The starting design is an 85-residue minibinder that lays two helices against a UBX domain-containing protein from Streptomyces. All structures and binding changes here reflect a model's prediction of each interface, not measurements.

Target: MERRVVVYPPDERGWRKVRYDGQILGTAYQASDVVEFLREAGHPDPDGVNLTDETLFELRGGGPETWADSPP

Starting design: MNILIRITQTLIRRQEYRIAIRQRPLPHHEADLAELEAEGGEDERSRRSREDLREMIRINRGKIRLDKRRLRILKFILRILQALA

Here is the predicted structure of the unmutated complex.
């Protein structure tokens, strides 16, 4: 599996659980939280990651802009 | 401005951000766990749900504790740097 970061479907508050290589990193409210979790976990160049990068990210139940239960 | 002071202030802001993003969901996760424990259930799905949530809470609490310790150290270093400026 080339996708190492799994972002789970958002809950009723729009928060998404995040796992990295099967380990729980935390609960993210927005995309920048995912970046910070990766930085804390030691991922190389966390500021350069793109949540649309399907080779790294598996976004379950919603795309990278699905964080709150409200449409634009 | 002293470059060491600026670097230390940046590290402080990063630690404060980490604490904030982990503290925000924590009361909600604790409330969800209390509800699941009150509902009970000994089937594998119920036990796994409670276990997963307990693990999430444990990890968040541990990381908050570590980040708060790091923040105290950084604030102490900042006070020293400012006194030397």
């Amino acid at each position: 599996m080339e996708r190492r970061v799994v972002v789970y479907p958002p809950d009723e508050r729009g928060w998404r659980k995040v796992r990295y290589d099967g380990q729980i990193l935390g609960t993210a409210y927005q995309a920048s939280d995912v970046v910070e979790f990766l930085r804390e976990a030691g991922h190389p160049d966390p500021d350069g990651v793109n949540l649309t990068d399907e080779t790294l990210f598996e976004l379950r139940g919603g795309g990278p802009e699905t964080w709150a239960d409200s449409p634009p | 401005m002293n470059i060491l002071i600026r670097i230390t202030q940046t590290l402080i802001r990063r630690q404060e951000y980490r604490i904030a993003i982990r503290q925000r969901p924590l009361p909600h996760h604790e409330a969800d766990l209390a509800e699941l424990e009150a509902e009970g259930g000994e089937d594998e799905r119920s036990r796994r749900s409670r276990e997963d949530l307990r693990e999430m809470i444990r990890i968040n609490r541990g990381k908050i504790r570590l980040d708060k310790r790091r923040l105290r150290i950084l604030k102490f270093i900042l006070r020293i740097l400012q006194a030397l400026a």

Binder helix 1 runs from the target's acidic helix (D33, E36, E40) across to its W15 and R13. Helix 2 covers the target strand around I24. Each design mutates the baseline, the best sequence so far.

The binder bearing R14M/R22F underperforms the baseline in predicted binding. R22 pairs with target E40, hydrogen bonds to the target's L25 backbone and rests on its F37, and phenylalanine can make neither polar contact. R14M removes a positive charge beside target R39. The model cannot place this variant reliably, so its new contacts are unknown.

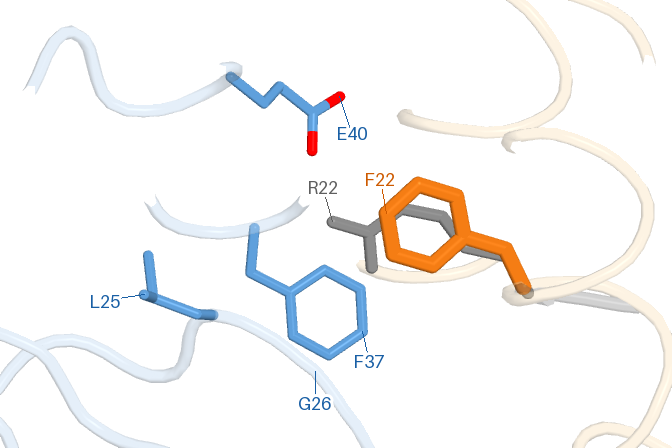
R22F overlaid on the baseline pose near target L25, F37 and E40, with the old side chain gray, the new one orange and target residues blue. The close-ups each come from a single predicted structure, whose polar contacts are dashed; the discussion ignores those that don't recur across predictions.

I'd call R14I/Y17H a loser for predicted binding. In helix 1, Y17 hydrogen bonds to target S32 and D33 and leans on E36. The shorter histidine may not reach those partners, and isoleucine may lose R14's packing on target R39. The pose is too uncertain to check.

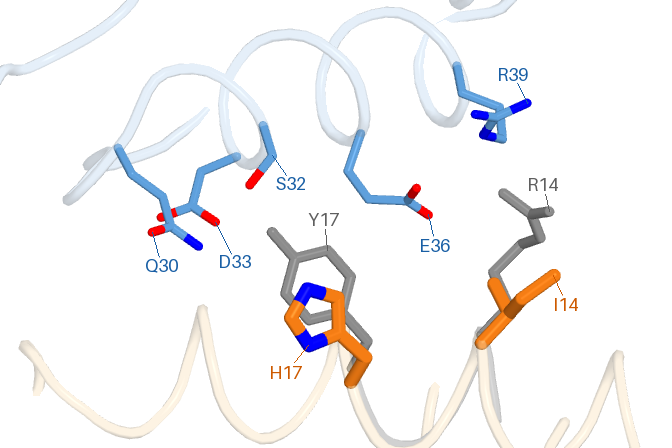
R14I/Y17H on the baseline pose, with target S32, D33, E36 and R39.

R14K/M56K, placed in the baseline, shifts predicted binding very unfavorably and leaves no dependable pose. Position 14 stays positive. M56, in helix 2, lies on target K17, I24 and G26, so lysine would bring a charge onto a largely nonpolar patch beside another lysine, a plausible cost.

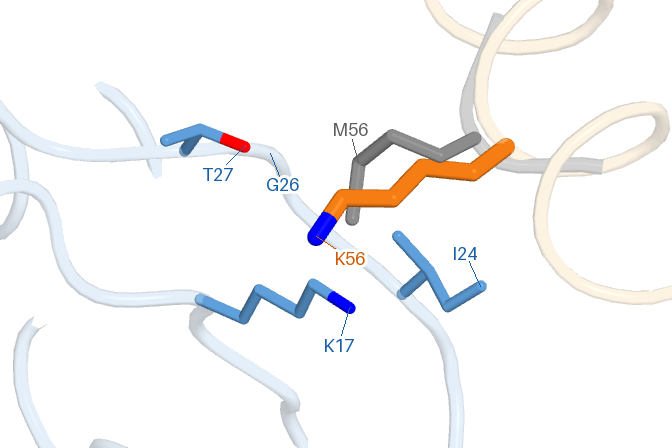
M56K on the baseline pose, with target K17, I24 and G26.

The binder with R22I/K63R is predicted to bind less well than the baseline. K63 only grazes target L25 and E40, and arginine keeps its charge. I suspect the loss of R22's salt bridge and backbone hydrogen bond, though the model settles on no clear arrangement.

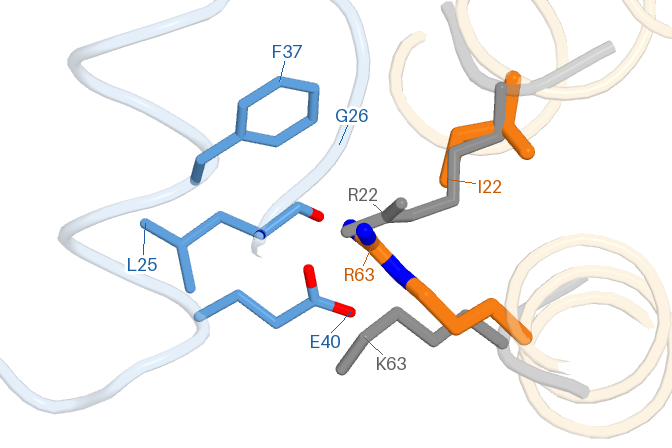
R22I/K63R on the baseline pose, with target L25, F37 and E40.

H28Q/D52M counts as a predicted loss, again with uncertain placement. H28 sits against target R13 and W15 and hydrogen bonds to R13. Glutamine can still hydrogen bond but has no flat ring to offer them. Binder D52 hardly reaches target R19.

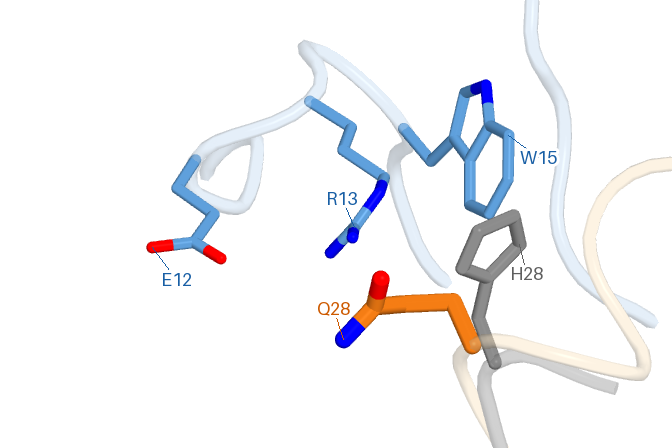
H28Q on the baseline pose, with target R13 and W15.

Introducing I21L/P25G lowers predicted binding sharply, and no trustworthy pose emerges. Both sit mid-interface in helix 1, I21 on target D33, E36 and F37, and P25 on target W15 and T27. Leucine changes the branching, while glycine removes the ring and loosens the backbone. Either could spoil a close fit.

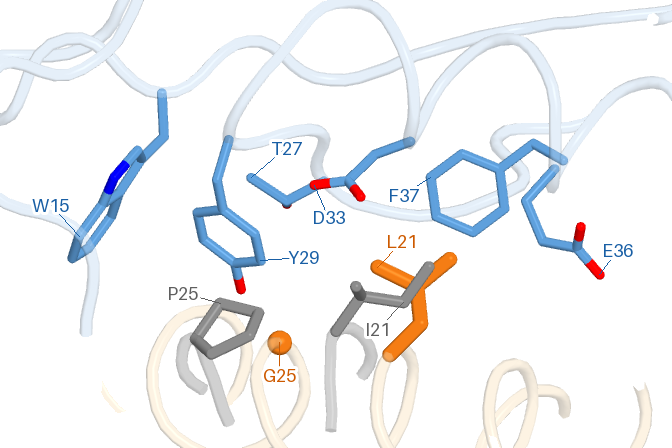
I21L/P25G, with target W15, T27, D33, E36 and F37.

The design carrying Y17R/H28W falls short of the baseline in the prediction. Arginine might suit target D33 and E36 by charge, but it gives up the tyrosine's ring and hydroxyl. Tryptophan may be too bulky for H28's place beside target R13 and W15. Without a reliable structure, both are guesses.

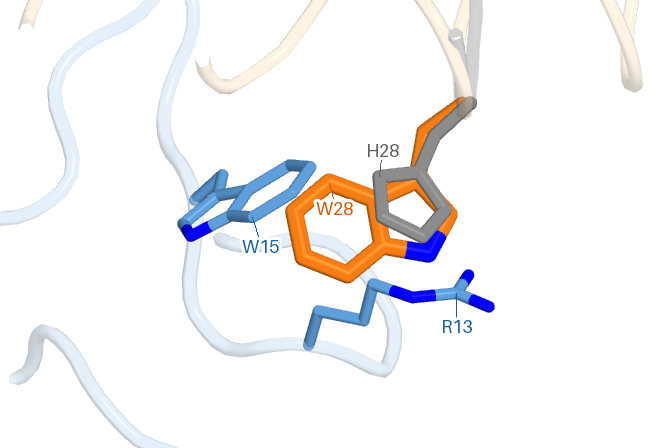
H28W on the baseline pose, with target R13 and W15.

I'd rate R18F/N60S a setback for predicted binding. R18 lies along target E36 and E40 and forms a salt bridge with E36, which phenylalanine cannot replace. Binder N60 only brushes target G26, so position 18 is the likelier cause, although the new contacts are unresolved.

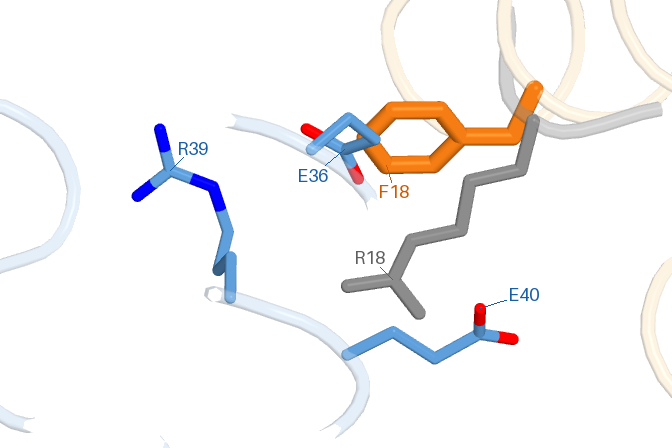
R18F on the baseline pose, with target E36, R39 and E40.

R18N/D52E moves predicted binding in the unfavorable direction, with no firm pose. Asparagine is polar but short and neutral, so it too gives up the salt bridge to target E36. D52E only lengthens an acid at the rim. Polarity alone may not be enough at position 18.

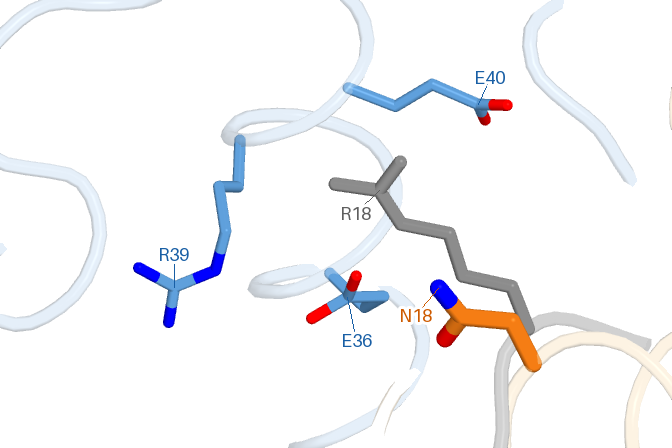
R18N on the baseline pose, with target E36, R39 and E40.

The binder bearing H29D/D52Q trails the baseline in modelled binding and docks ambiguously. H29 both packs against and hydrogen bonds to target T27, and the smaller, charged aspartate may do neither as well. D52Q neutralizes the rim position, and its share cannot be separated.

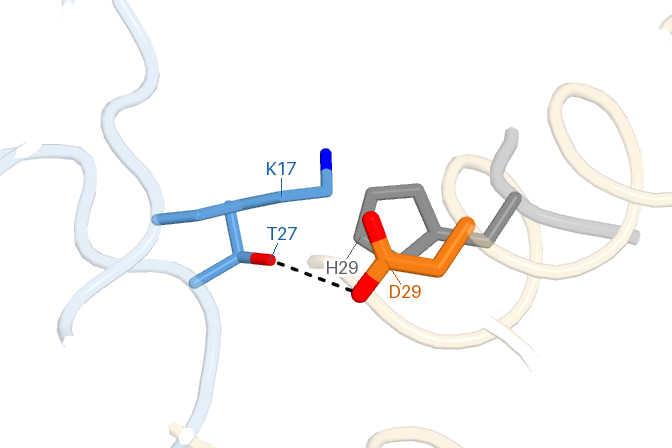
H29D, with target K17 and T27.

I'd mark R18D/R22I as a predicted loser. It removes the salt bridges to both target E36 and E40 and puts a negative charge next to those glutamates. Repulsion is a reasonable inference, though the model offers no credible pose.

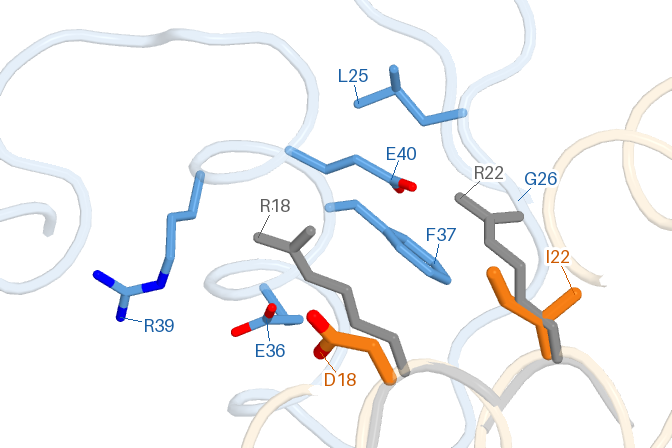
R18D/R22I on the baseline pose, with target L25, E36, F37 and E40.

Putting R14T/I59H into the baseline weakens predicted binding and leaves the placement in doubt. I59, in helix 2, makes a hydrophobic contact with target I24 that a polar ring may match poorly. Threonine removes the like charge near target R39, but probably also the reach to pack on it.

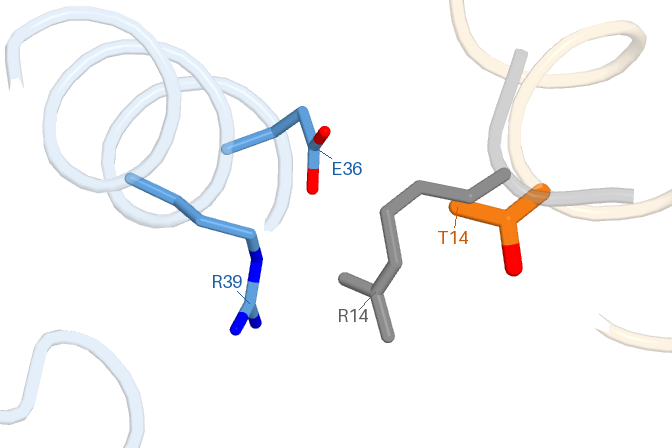
R14T on the baseline pose, with target E36 and R39.

The R22Q/E55R design is expected to bind less well than the baseline. Glutamine can donate a hydrogen bond but cannot form R22's salt bridge with target E40. E55R reverses a charge that rests on target I24. The predicted complex is too uncertain to tell these apart.

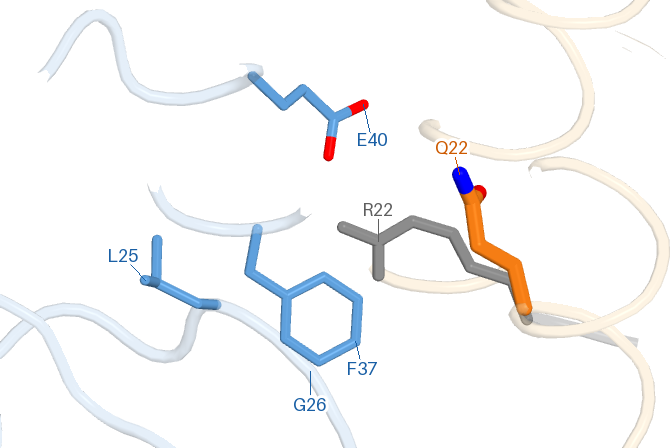
R22Q on the baseline pose, with target L25, F37 and E40.

I'd call M56F/D67R a winner for predicted binding, and it becomes the baseline. F56 covers target K17, I24 and G26 as methionine did, now with a broad, rigid ring. Further along helix 2, D67 sat close to the like charge of target E40, whereas R67 packs on it and forms a salt bridge. Either mutation could account for the gain, which comes even though binder Y17 loses its hydrogen bond to target S32 and binder I21 slips off target D33 and E36.

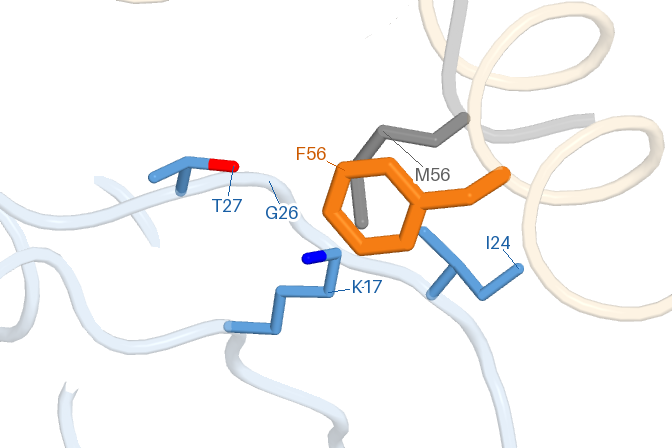
M56F, with target K17, I24, G26 and T27.

R22K/I59S, added to this baseline, cuts predicted binding steeply, and the pose becomes unreliable. Lysine keeps the charge but lacks arginine's branched tip, which may be needed to engage target E40 and the L25 backbone together. Serine also strips most of I59's hydrophobic cover from target I24.

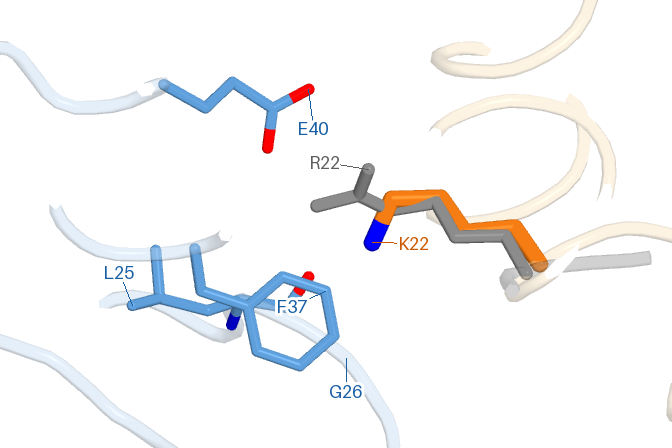
R22K on the baseline pose, with target L25, F37 and E40.

The binder bearing R14N/L53F falls far below the baseline in predicted binding, without a convincing pose. Asparagine shortens the side chain lying on target R39, and phenylalanine adds bulk where binder L53 just skims target K17. These modest contacts do not explain so large a drop.

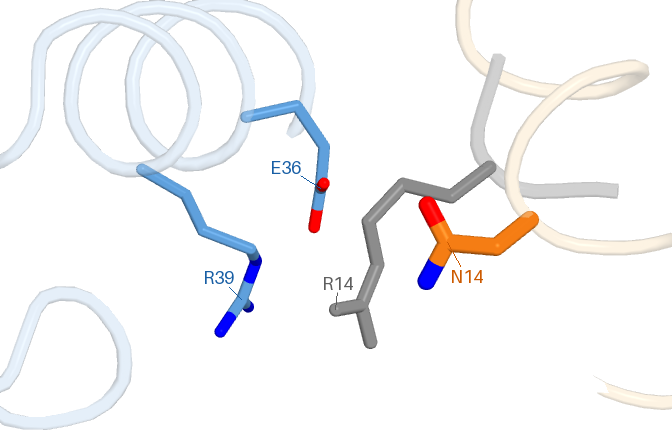
R14N, with target E36 and R39.

I'd call H28Y/R67N a big winner for predicted binding, and both mutations are kept. Y28 packs on target R13 and W15, as H28 does in the baseline, and its larger ring may suit their flat faces better. N67 trades the salt bridge with target E40 for a hydrogen bond, and binder I21 regains contact with target D33. These small contact changes do not fully account for the gain or show which mutation drives it.

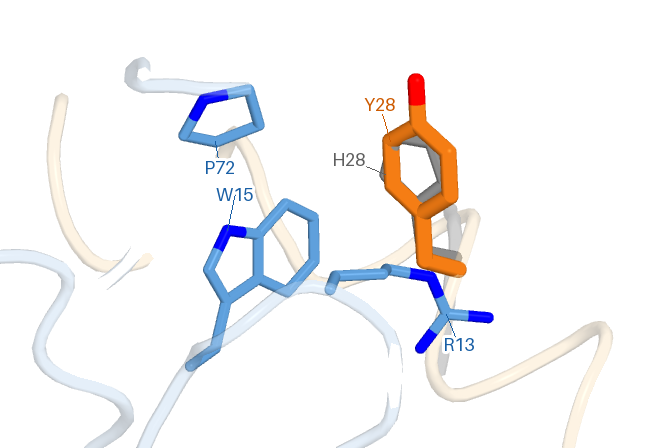
H28Y, with target R13, W15 and P72.

This is the best design overall, carrying H28Y/M56F/D67N relative to the start. Its predicted binding is far better than the starting design's, and its modelled interface is confident.

Final design: MNILIRITQTLIRRQEYRIAIRQRPLPYHEADLAELEAEGGEDERSRRSREDLREFIRINRGKIRLNKRRLRILKFILRILQALA

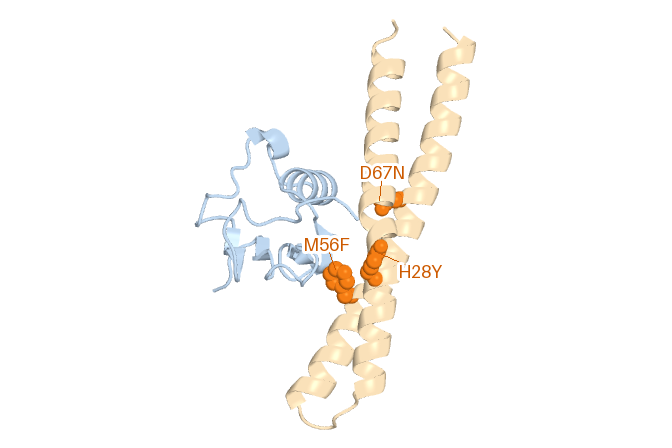
The final complex, with the target pale blue, the binder pale orange and the side chains that differ from the start as orange spheres.

The predictions favor arginines at binder positions 18 and 22, paired with target E36 and E40, with R22 also reaching the target's L25 backbone. They favor keeping the rest of helix 1's contact face: Y17 for hydrogen bonds to target S32 and D33, I21 and P25 for close packing around target F37 and W15, and H29 for target T27. Binder R14 is worth keeping despite the like charge of target R39, since every design replacing it scores lower.

At binder position 28, tyrosine is the favored partner for target R13 and W15, while glutamine and tryptophan appear only in losing designs. In helix 2, the predictions favor hydrophobic F56 and I59 over the target's I24 strand, and a partner for target E40 at position 67, where neutral asparagine suffices. They argue against acids facing the target's glutamates, polar or charged replacements at 56 and 59, and giving up either arginine salt bridge in helix 1. Every mutation is tested in a pair, so each of these preferences remains an inference.